Reading a minibinder's interface with dihydrofolate reductase

An arginine on a loop of bacterial dihydrofolate reductase, the target here, offers a binder both a charged tip and a long stem to lie against. Nearby are a helix bearing nonpolar side chains and a loop rich in proline and arginine.

Target sequence: MSELPSKPISLIVAMGTGRVIGNQGEIPWRLPADLAHFKKTTMGQPIVMGRKTWESIGRPLPGRRNIVLSRSEMSAEGVECFTSVDEVLESCSADEGEIFVIGGGEIYSLFLSLAQKVHLTEVEGDFQGDAFFPELPAGEWKEVSRVTRPADAKNPHICHFLLLERC

Starting minibinder, 64 residues: SDARALDIALLAYAYGDAERYIESVSKIKDLLSSDNIQFLIDFLEEVGAEQEEIDFLKKVLASQ

In silico complex, binder last:
């Protein structure tokens, strides 16, 4: 029964109806409240992303270790680059709290079976999209908290900020 | 466009510190409408952003 403690891995994602997370490399909505939530939640922790997400951001996010997972070798200033999930996990093995996987869809899929938490923003609305968050297997995830923010002029879609934990 | 400049400013906040925010927004400040500058000020105050970021936007608004 003795097992080494696993690193706490969290996914953080905002998705629309049908698990839409992106369209043609862009986020389909403008929601300042969700942007603030992302910054506050991930600050001080390692963030893991795919090459497409890295290219979309274009520079390292301050205050966080920026880790890019890509099958092709790459390097960029201010970023740690790896070609496998195991390398990412080893790089974060003992000296970090949570590891935040920030996308895109392929990267979420690679880490889903390892994740302990999902910080999920459900954005109400119908959005065109070509990138998606993977289905969460039924029965494996429990909603621990939910905060609903009503729509207003600044944030024109209702947002549900959920925390899901693996059962 | 004004909408694109607003998107750039919101992402600069989410993805940066105060120095990066000011640098990024300075490049597109002339594209922002006064309404959207006021929106950004209100947003930054609501989320508790650094005063340096808020003060920068107030200067931009005053120069409109």
């Amino acid at each position: 029964m003795s097992e080494l403690p696993s690193k706490p891995i969290s996914l953080i994602v905002a998705m629309g109806t049908g698990r839409v997370i992106g369209n043609q490399g862009e986020i389909p909505w403008r929601l300042p409240a969700d942007l603030a939530h992302f910054k506050k939640t991930t600050m001080g922790q390692p963030i893991v992303m795919g090459r497409k997400t890295w290219e979309s951001i274009g520079r390292p996010l301050p205050g966080r270790r920026n880790i890019v997972l890509s099958r092709s070798e790459m390097s960029a200033e201010g970023v740690e680059c790896f070609t496998s999930v195991d390398e990412v996990l080893e790089s974060c093995s003992a000296d970090e709290g949570e590891i935040f996987v920030i996308g895109g869809g392929e990267i979420y899929s690679l880490f889903l079976s390892l994740a302990q938490k999902v910080h999920l923003t459900e954005v109400e609305g119908d959005f065109q999209g070509d990138a998606f968050f993977p289905e969460l297997p039924a029965g494996e995830w429990k909603e621990v908290s939910r905060v609903t923010r009503p729509a207003d002029a600044k944030n024109p879609h209702i947002c549900h900020f959920l925390l899901l934990e693996r059962c | 466009s004004d909408a694109r400049a607003l998107d750039i400013a919101l992402l600069a906040y989410a993805y940066g510190d105060a120095e990066r925010y000011i640098e990024s927004v300075s490049k597109i400040k002339d594209l922002l409408s006064s309404d959207n500058i006021q929106f950004l000020i209100d947003f930054l105050e609501e989320v508790g952003a650094e005063q340096e970021e808020i003060d920068f936007l107030k200067k931009v608004l005053a120069s409109q």

Every structure and binding effect described here is computed rather than measured. Each variant is compared with the parent sequence, meaning the best design so far, and all edits are in the binder.

Q: What is the verdict on p.Ala3Glu + p.Arg20Trp?

A: Beneficial, by prediction. On binder helix 1, Ala3 only grazes target Arg30, whereas glutamate forms a salt bridge with it. On helix 2, binder Arg20 sits near the like charge of target Arg59. Tryptophan gives up a hydrogen bond to the backbone of target Pro60 but rests against target Arg59, Leu61 and Pro62. Either added attraction or relieved repulsion could explain the gain, and both edits enter the parent sequence.

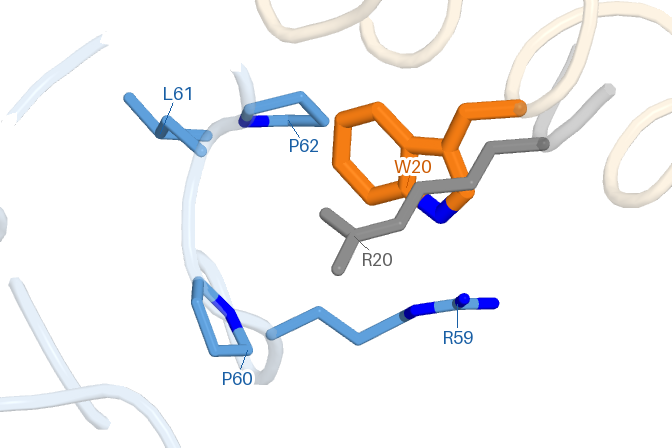
The p.Arg20Trp edit, with the old side chain gray, the new one orange, and target Arg59, Pro60, Leu61 and Pro62 blue. These views use one predicted model apiece and draw its polar contacts as dashes; the description keeps to bonds found in a majority of the models.

Q: Is the predicted effect of p.Gln38Glu on affinity positive, negative or null?

A: Null. Neither side chain at this helix 3 position holds a contact with the target. Binder Val47 loses a backbone hydrogen bond to target Lys40 at no evident cost, and the parent sequence stands.

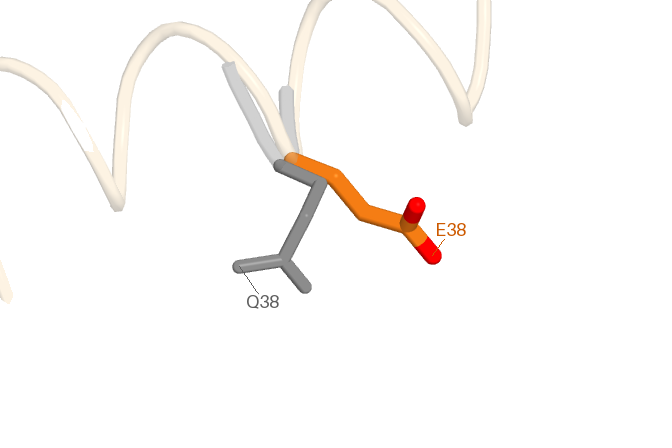
The p.Gln38Glu edit, with no target residue near enough to draw.

Q: Suppose p.Lys59Glu is present. Does the design become a poorer binder?

A: No, it is predicted to be about as good as before. This helix 4 position has no lasting target contact with either charge, and the edit is not kept.

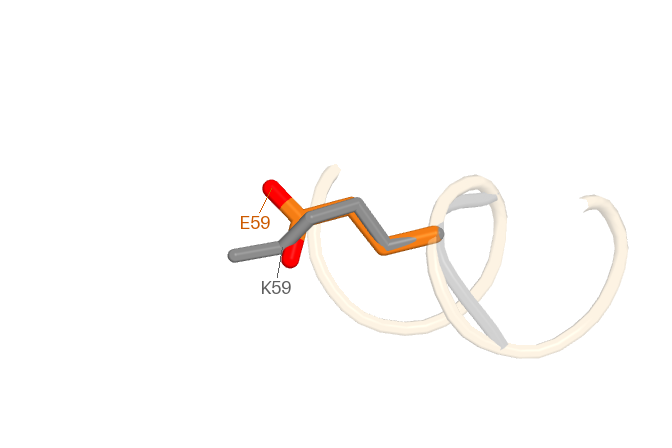
The p.Lys59Glu edit, with the old binder laid onto the new pose and no target residue in drawing range.

Q: Is the p.Asp17Tyr variant expected to keep, gain or lose binding?

A: It is likely to lose binding. Asp17, in the loop after binder helix 1, just brushes target Pro62. A bulky ring may fit this turn poorly, but the variant cannot be placed reliably on the target, so the cause is uncertain.

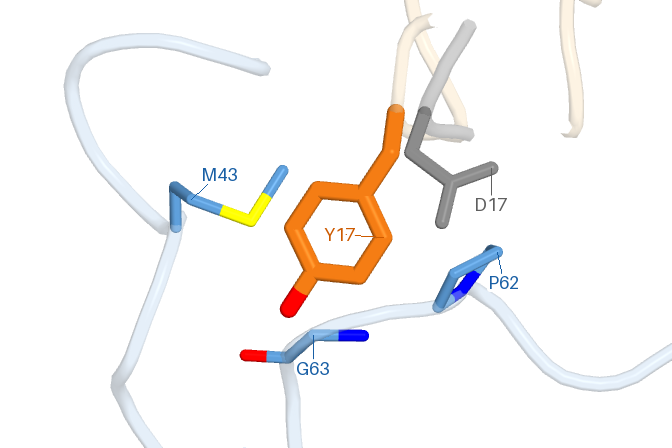
The p.Asp17Tyr edit beside target Met43, Pro62 and Gly63.

Q: Would you expect p.Tyr15Asp to help the binder engage the target?

A: No, predicted engagement seems unaffected. Tyr15, ending binder helix 1, nestles against target Phe38, Ile57 and Leu61. Aspartate instead makes a backbone hydrogen bond to target Arg59, and the binder shifts. Its Glu3, Leu6 and Asp7 pick up target Lys154, while some contacts with target Arg30 and Pro32 disappear. The new arrangement may offset the lost packing, but the edit is not kept.

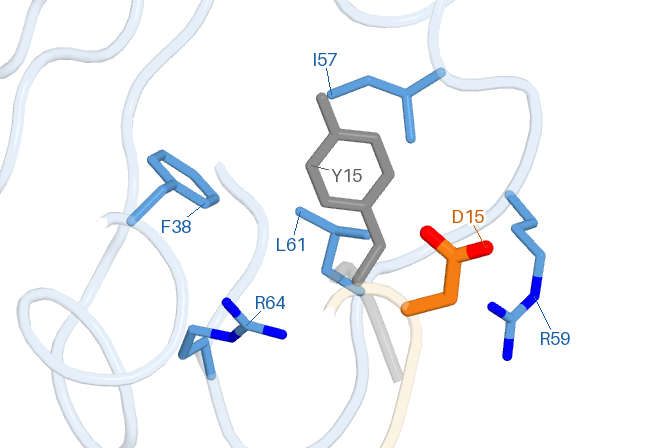
The p.Tyr15Asp edit among target Phe38, Ile57, Arg59, Leu61 and Arg64.

Q: How does p.Ala14Leu rate as a modification?

A: Harmful to predicted binding, most likely. Ala14 on binder helix 1 lies against target Leu35, where there may be little room for more than a methyl group. The leucine variant has no dependable placement in which to check this.

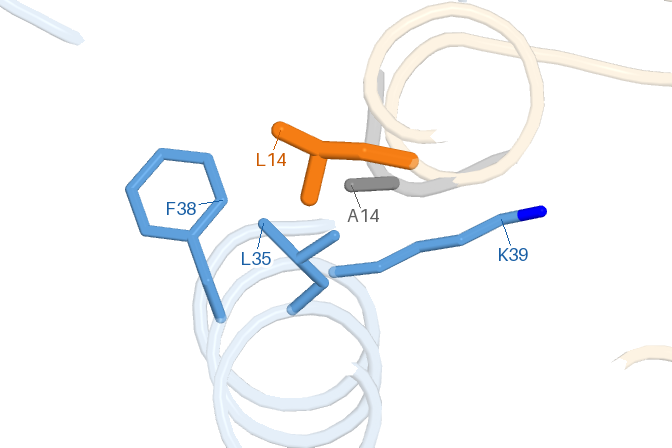
The p.Ala14Leu edit facing target Leu35, Phe38 and Lys39.

Q: What is the verdict on p.Leu10Arg?

A: Strongly detrimental, by prediction. Leu10 on binder helix 1 leans on target Arg30 and Pro32. Arginine would plausibly spoil that packing and bring like charges together, though the variant's position on the target is too uncertain to tell.

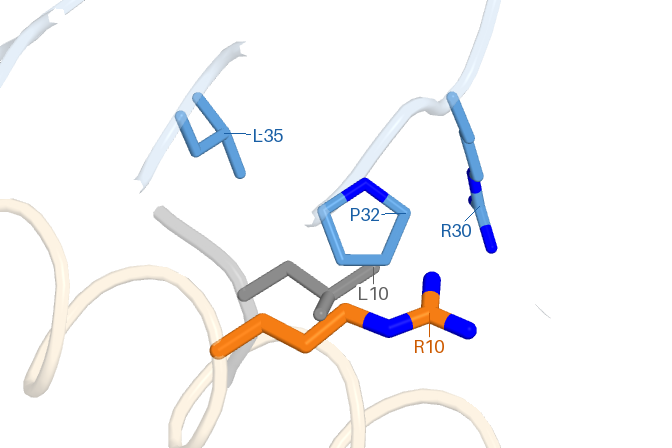
The p.Leu10Arg edit near target Arg30, Pro32 and Leu35.

Q: Is the effect of p.Asp42Trp on computed affinity positive, negative or null?

A: Negative. Asp42 on binder helix 3 touches target Lys154 and forms a salt bridge with it. Tryptophan adds bulk and cannot pair charges, either of which could matter, but no trustworthy bound arrangement emerges.

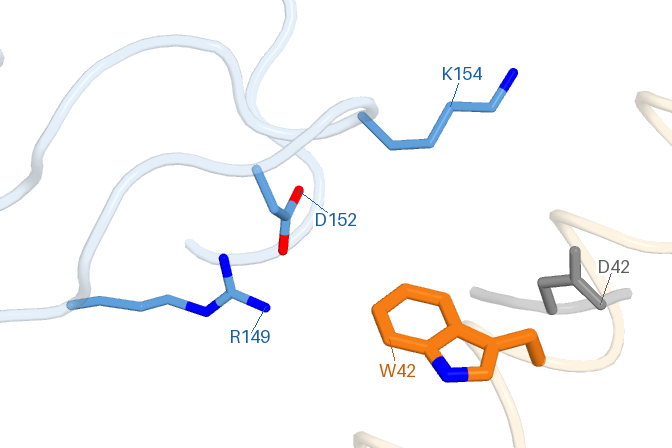
The p.Asp42Trp edit near target Arg149, Asp152 and Lys154.

Q: Suppose the design carries p.Val47Asp + p.Glu53Leu. Is it a poorer binder?

A: No, it is modelled as about equally good. On binder helix 3, Val47 touches target Ala36 and makes a backbone hydrogen bond to target Lys40; aspartate trades these for a salt bridge to that lysine. Position 53 on helix 4 stays off the interface. Elsewhere, binder Glu23 pairs with target Arg59 and binder Tyr13 leaves target Ala36. Gains and losses may cancel, and neither edit is kept.

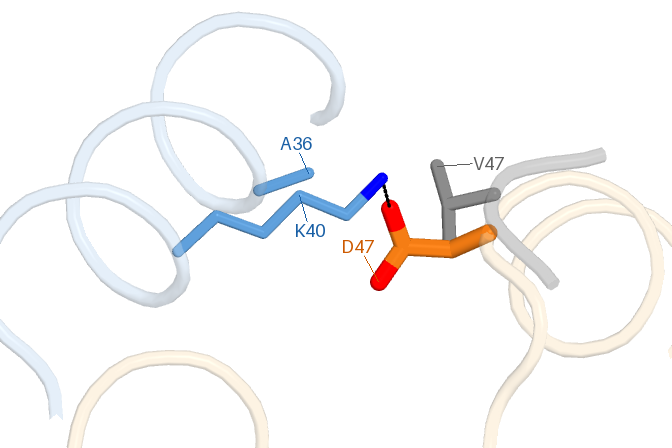
The p.Val47Asp edit beside target Ala36 and Lys40.

Q: Should we expect the p.Gln64Arg variant to keep, gain or lose binding?

A: It is expected to keep it. The binder's last residue has no steady partner in either form. Binder Glu3 loses its salt bridge to target Arg30 without apparent penalty, and the parent sequence is unchanged.

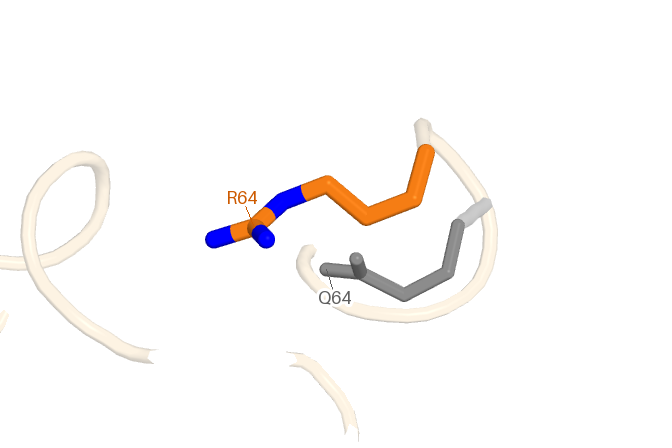
The p.Gln64Arg edit, with no target residue close enough to show.

Q: Would you expect p.Tyr13Leu to help engagement?

A: No, it is predicted to hinder it. Tyr13 on binder helix 1 lies across target Ala36 and Lys39. Leucine retains the backbone hydrogen bond to that lysine but loses the packing, suggesting that the broad ring matters. Binder Leu10, Tyr15 and Phe39 also shed contacts, although binder Phe43 reaches target Ala33.

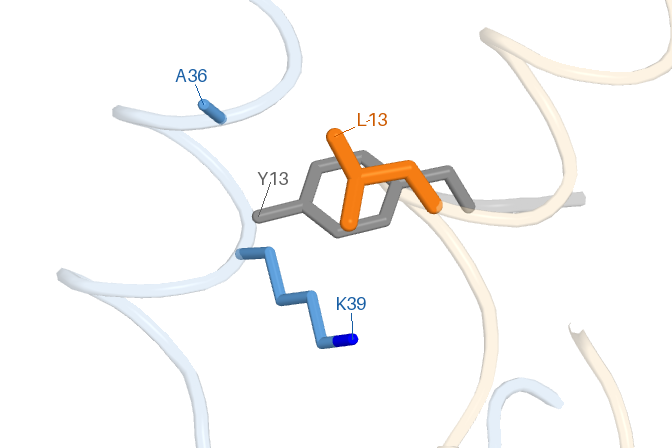
The p.Tyr13Leu edit beside target Ala36 and Lys39.

Q: How would you rate p.Leu11Lys?

A: Highly beneficial to predicted binding, and it joins the parent sequence. Both side chains at this helix 1 position merely skim target Leu35, so local contacts do not explain the large gain. Elsewhere, binder Glu23 gains a salt bridge to target Arg59, and binder Val47 loses its backbone hydrogen bond to target Lys40.

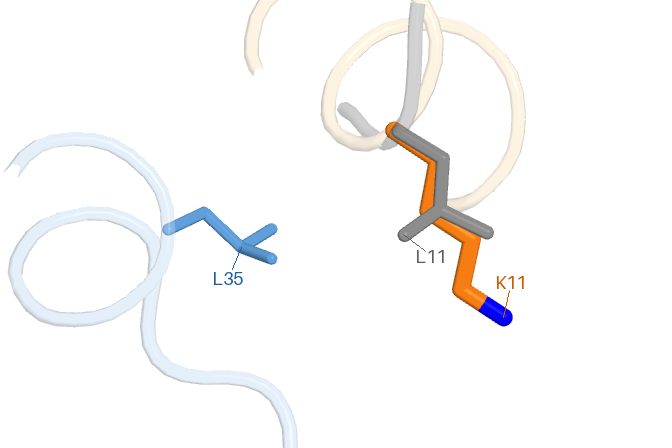
The p.Leu11Lys edit near target Leu35.

Q: What is the verdict on p.Tyr15Phe + p.Ser24Trp?

A: Severely detrimental, as computed. Binder Tyr15 contacts target Phe38, Ile57 and Leu61 and now has a backbone hydrogen bond with target Arg64. Phenylalanine keeps only the leucine contact. Position 24 on helix 2 has no steady partner before or after, while binder Leu6 and Glu23 let go of target Arg30 and Arg59, respectively. The missing hydroxyl may matter, but this variant cannot separate the edits.

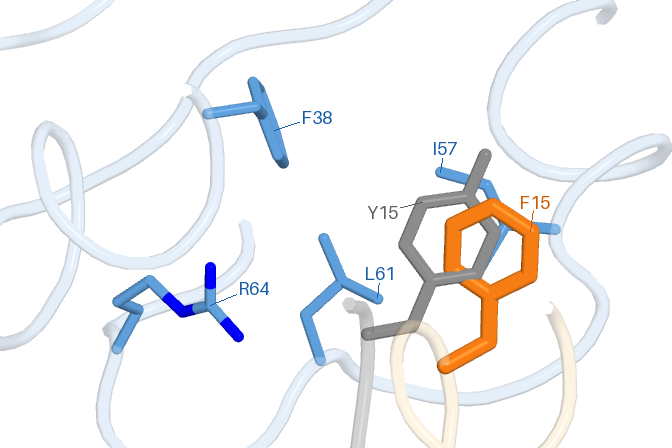
The p.Tyr15Phe edit among target Phe38, Ile57, Leu61 and Arg64.

Q: Is the predicted effect of p.Glu53Met on affinity positive, negative or null?

A: Positive, and the edit is carried forward. Neither residue at this helix 4 position settles against the target, so contacts offer no explanation. Leucine here, alongside p.Val47Asp, brings no gain, which cautions against crediting charge removal alone.

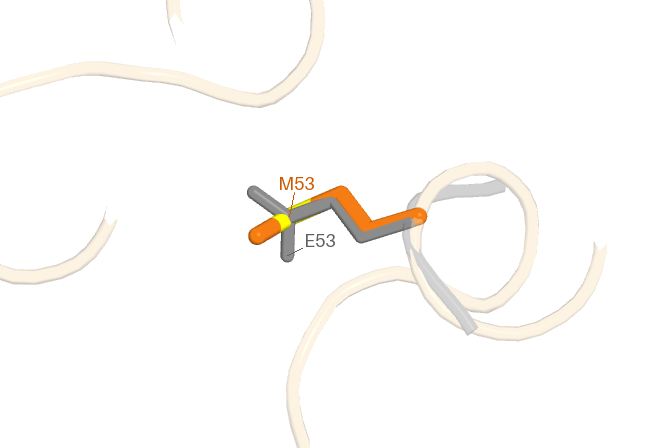
The p.Glu53Met edit, with no target residue near enough to draw.

Q: Suppose p.Ala14Met + p.Glu23Asp is introduced. Does the design bind more poorly?

A: Yes, far more poorly, by prediction. On binder helix 1, methionine reaches target Phe38 as well as Leu35, while binder Tyr15 loses target Phe38 and Arg64, and binder Trp20 loses target Pro62. On helix 2, the shorter aspartate gives up the salt bridge to target Arg59. Crowding, lost reach or both may be responsible.

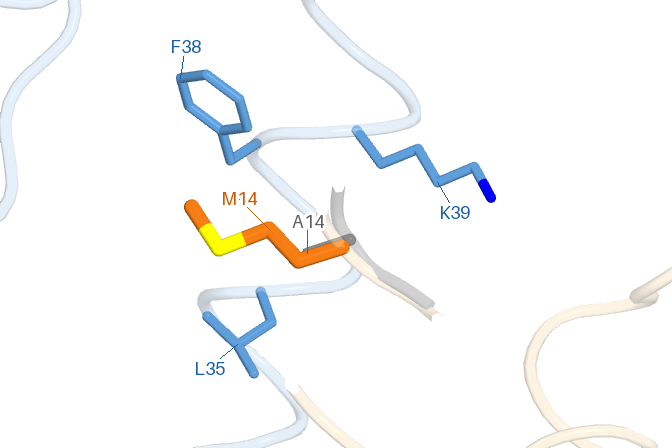
The p.Ala14Met edit facing target Leu35, Phe38 and Lys39.

Q: On the current parent sequence, is p.Ala14Leu expected to keep, gain or lose binding?

A: It is expected to lose a great deal. Leucine meets target Phe38 instead of Leu35. Binder Tyr15 exchanges target Phe38 and Arg64 for target Arg59, and binder Asp17 leaves target Pro62. As with methionine, a larger residue seems to displace the neighboring tyrosine.

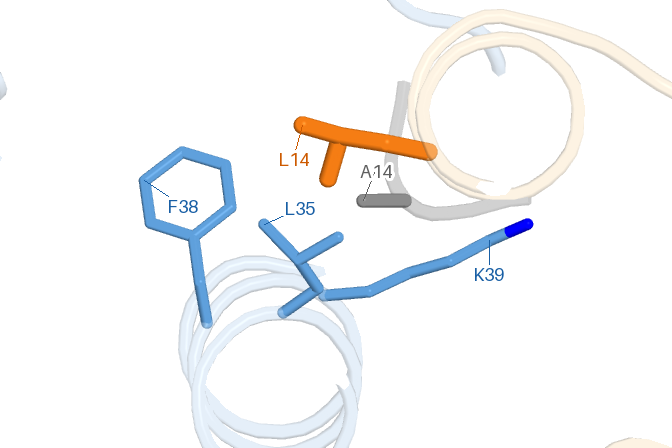
The p.Ala14Leu edit with target Leu35, Phe38 and Lys39.

Q: Would you expect p.Glu3Gly to help the binder engage the target?

A: No, modelled engagement seems unaffected, and the edit is not kept. Glycine at this helix 1 position preserves a backbone hydrogen bond to target Arg30 but loses the salt bridge, which therefore appears dispensable here.

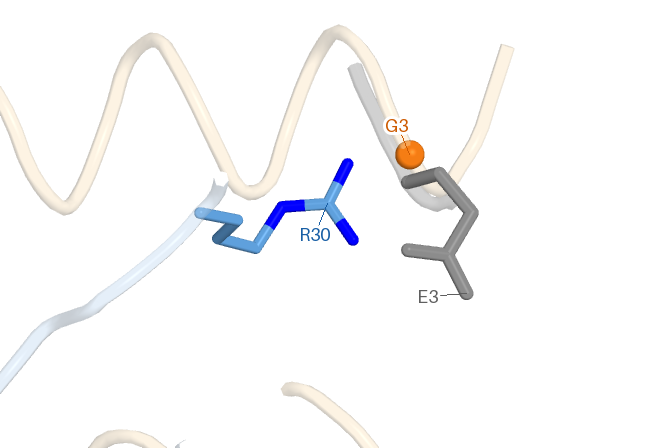
The p.Glu3Gly edit beside target Arg30.

The best design overall carries p.Ala3Glu + p.Leu11Lys + p.Arg20Trp + p.Glu53Met. It is predicted to be far better than the starting design, with a confidently modelled interface.

Final sequence: SDERALDIALKAYAYGDAEWYIESVSKIKDLLSSDNIQFLIDFLEEVGAEQEMIDFLKKVLASQ

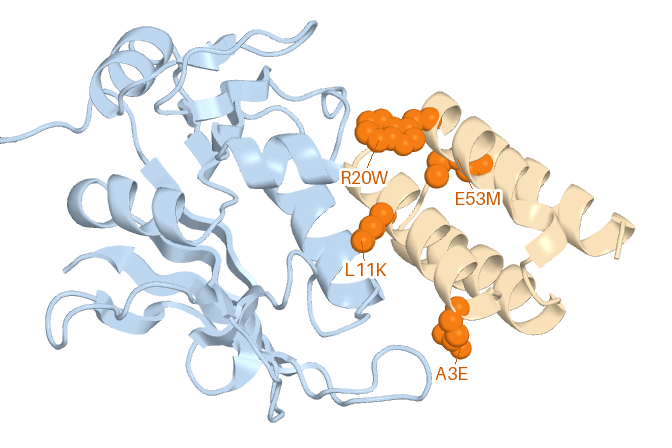
The whole final complex, with the target pale blue, the binder pale orange and side chains that differ from the start as orange spheres.

The predictions favor a binder whose first helix carries most of the interface: Leu6, acidic Asp7 and nonpolar Leu10 around target Arg30, aromatic Tyr13 across target Ala36 and Lys39, and small Ala14 against target Leu35. Binder Tyr15 covers target Phe38, Ile57 and Leu61, although aspartate is tolerated with a shifted pose. Binder Trp20 and Glu23 offer target Arg59 a ring and an opposite charge, while binder Phe39 and Phe43 cover target Pro32. Binder Lys11 and Met53 are also favored, for reasons their own contacts do not reveal.

The predictions argue against added bulk at binder position 14, arginine at 10, leucine at 13, and large aromatics in place of the aspartates at 17 and 42. They also disfavor the pairs p.Tyr15Phe + p.Ser24Trp and p.Ala14Met + p.Glu23Asp.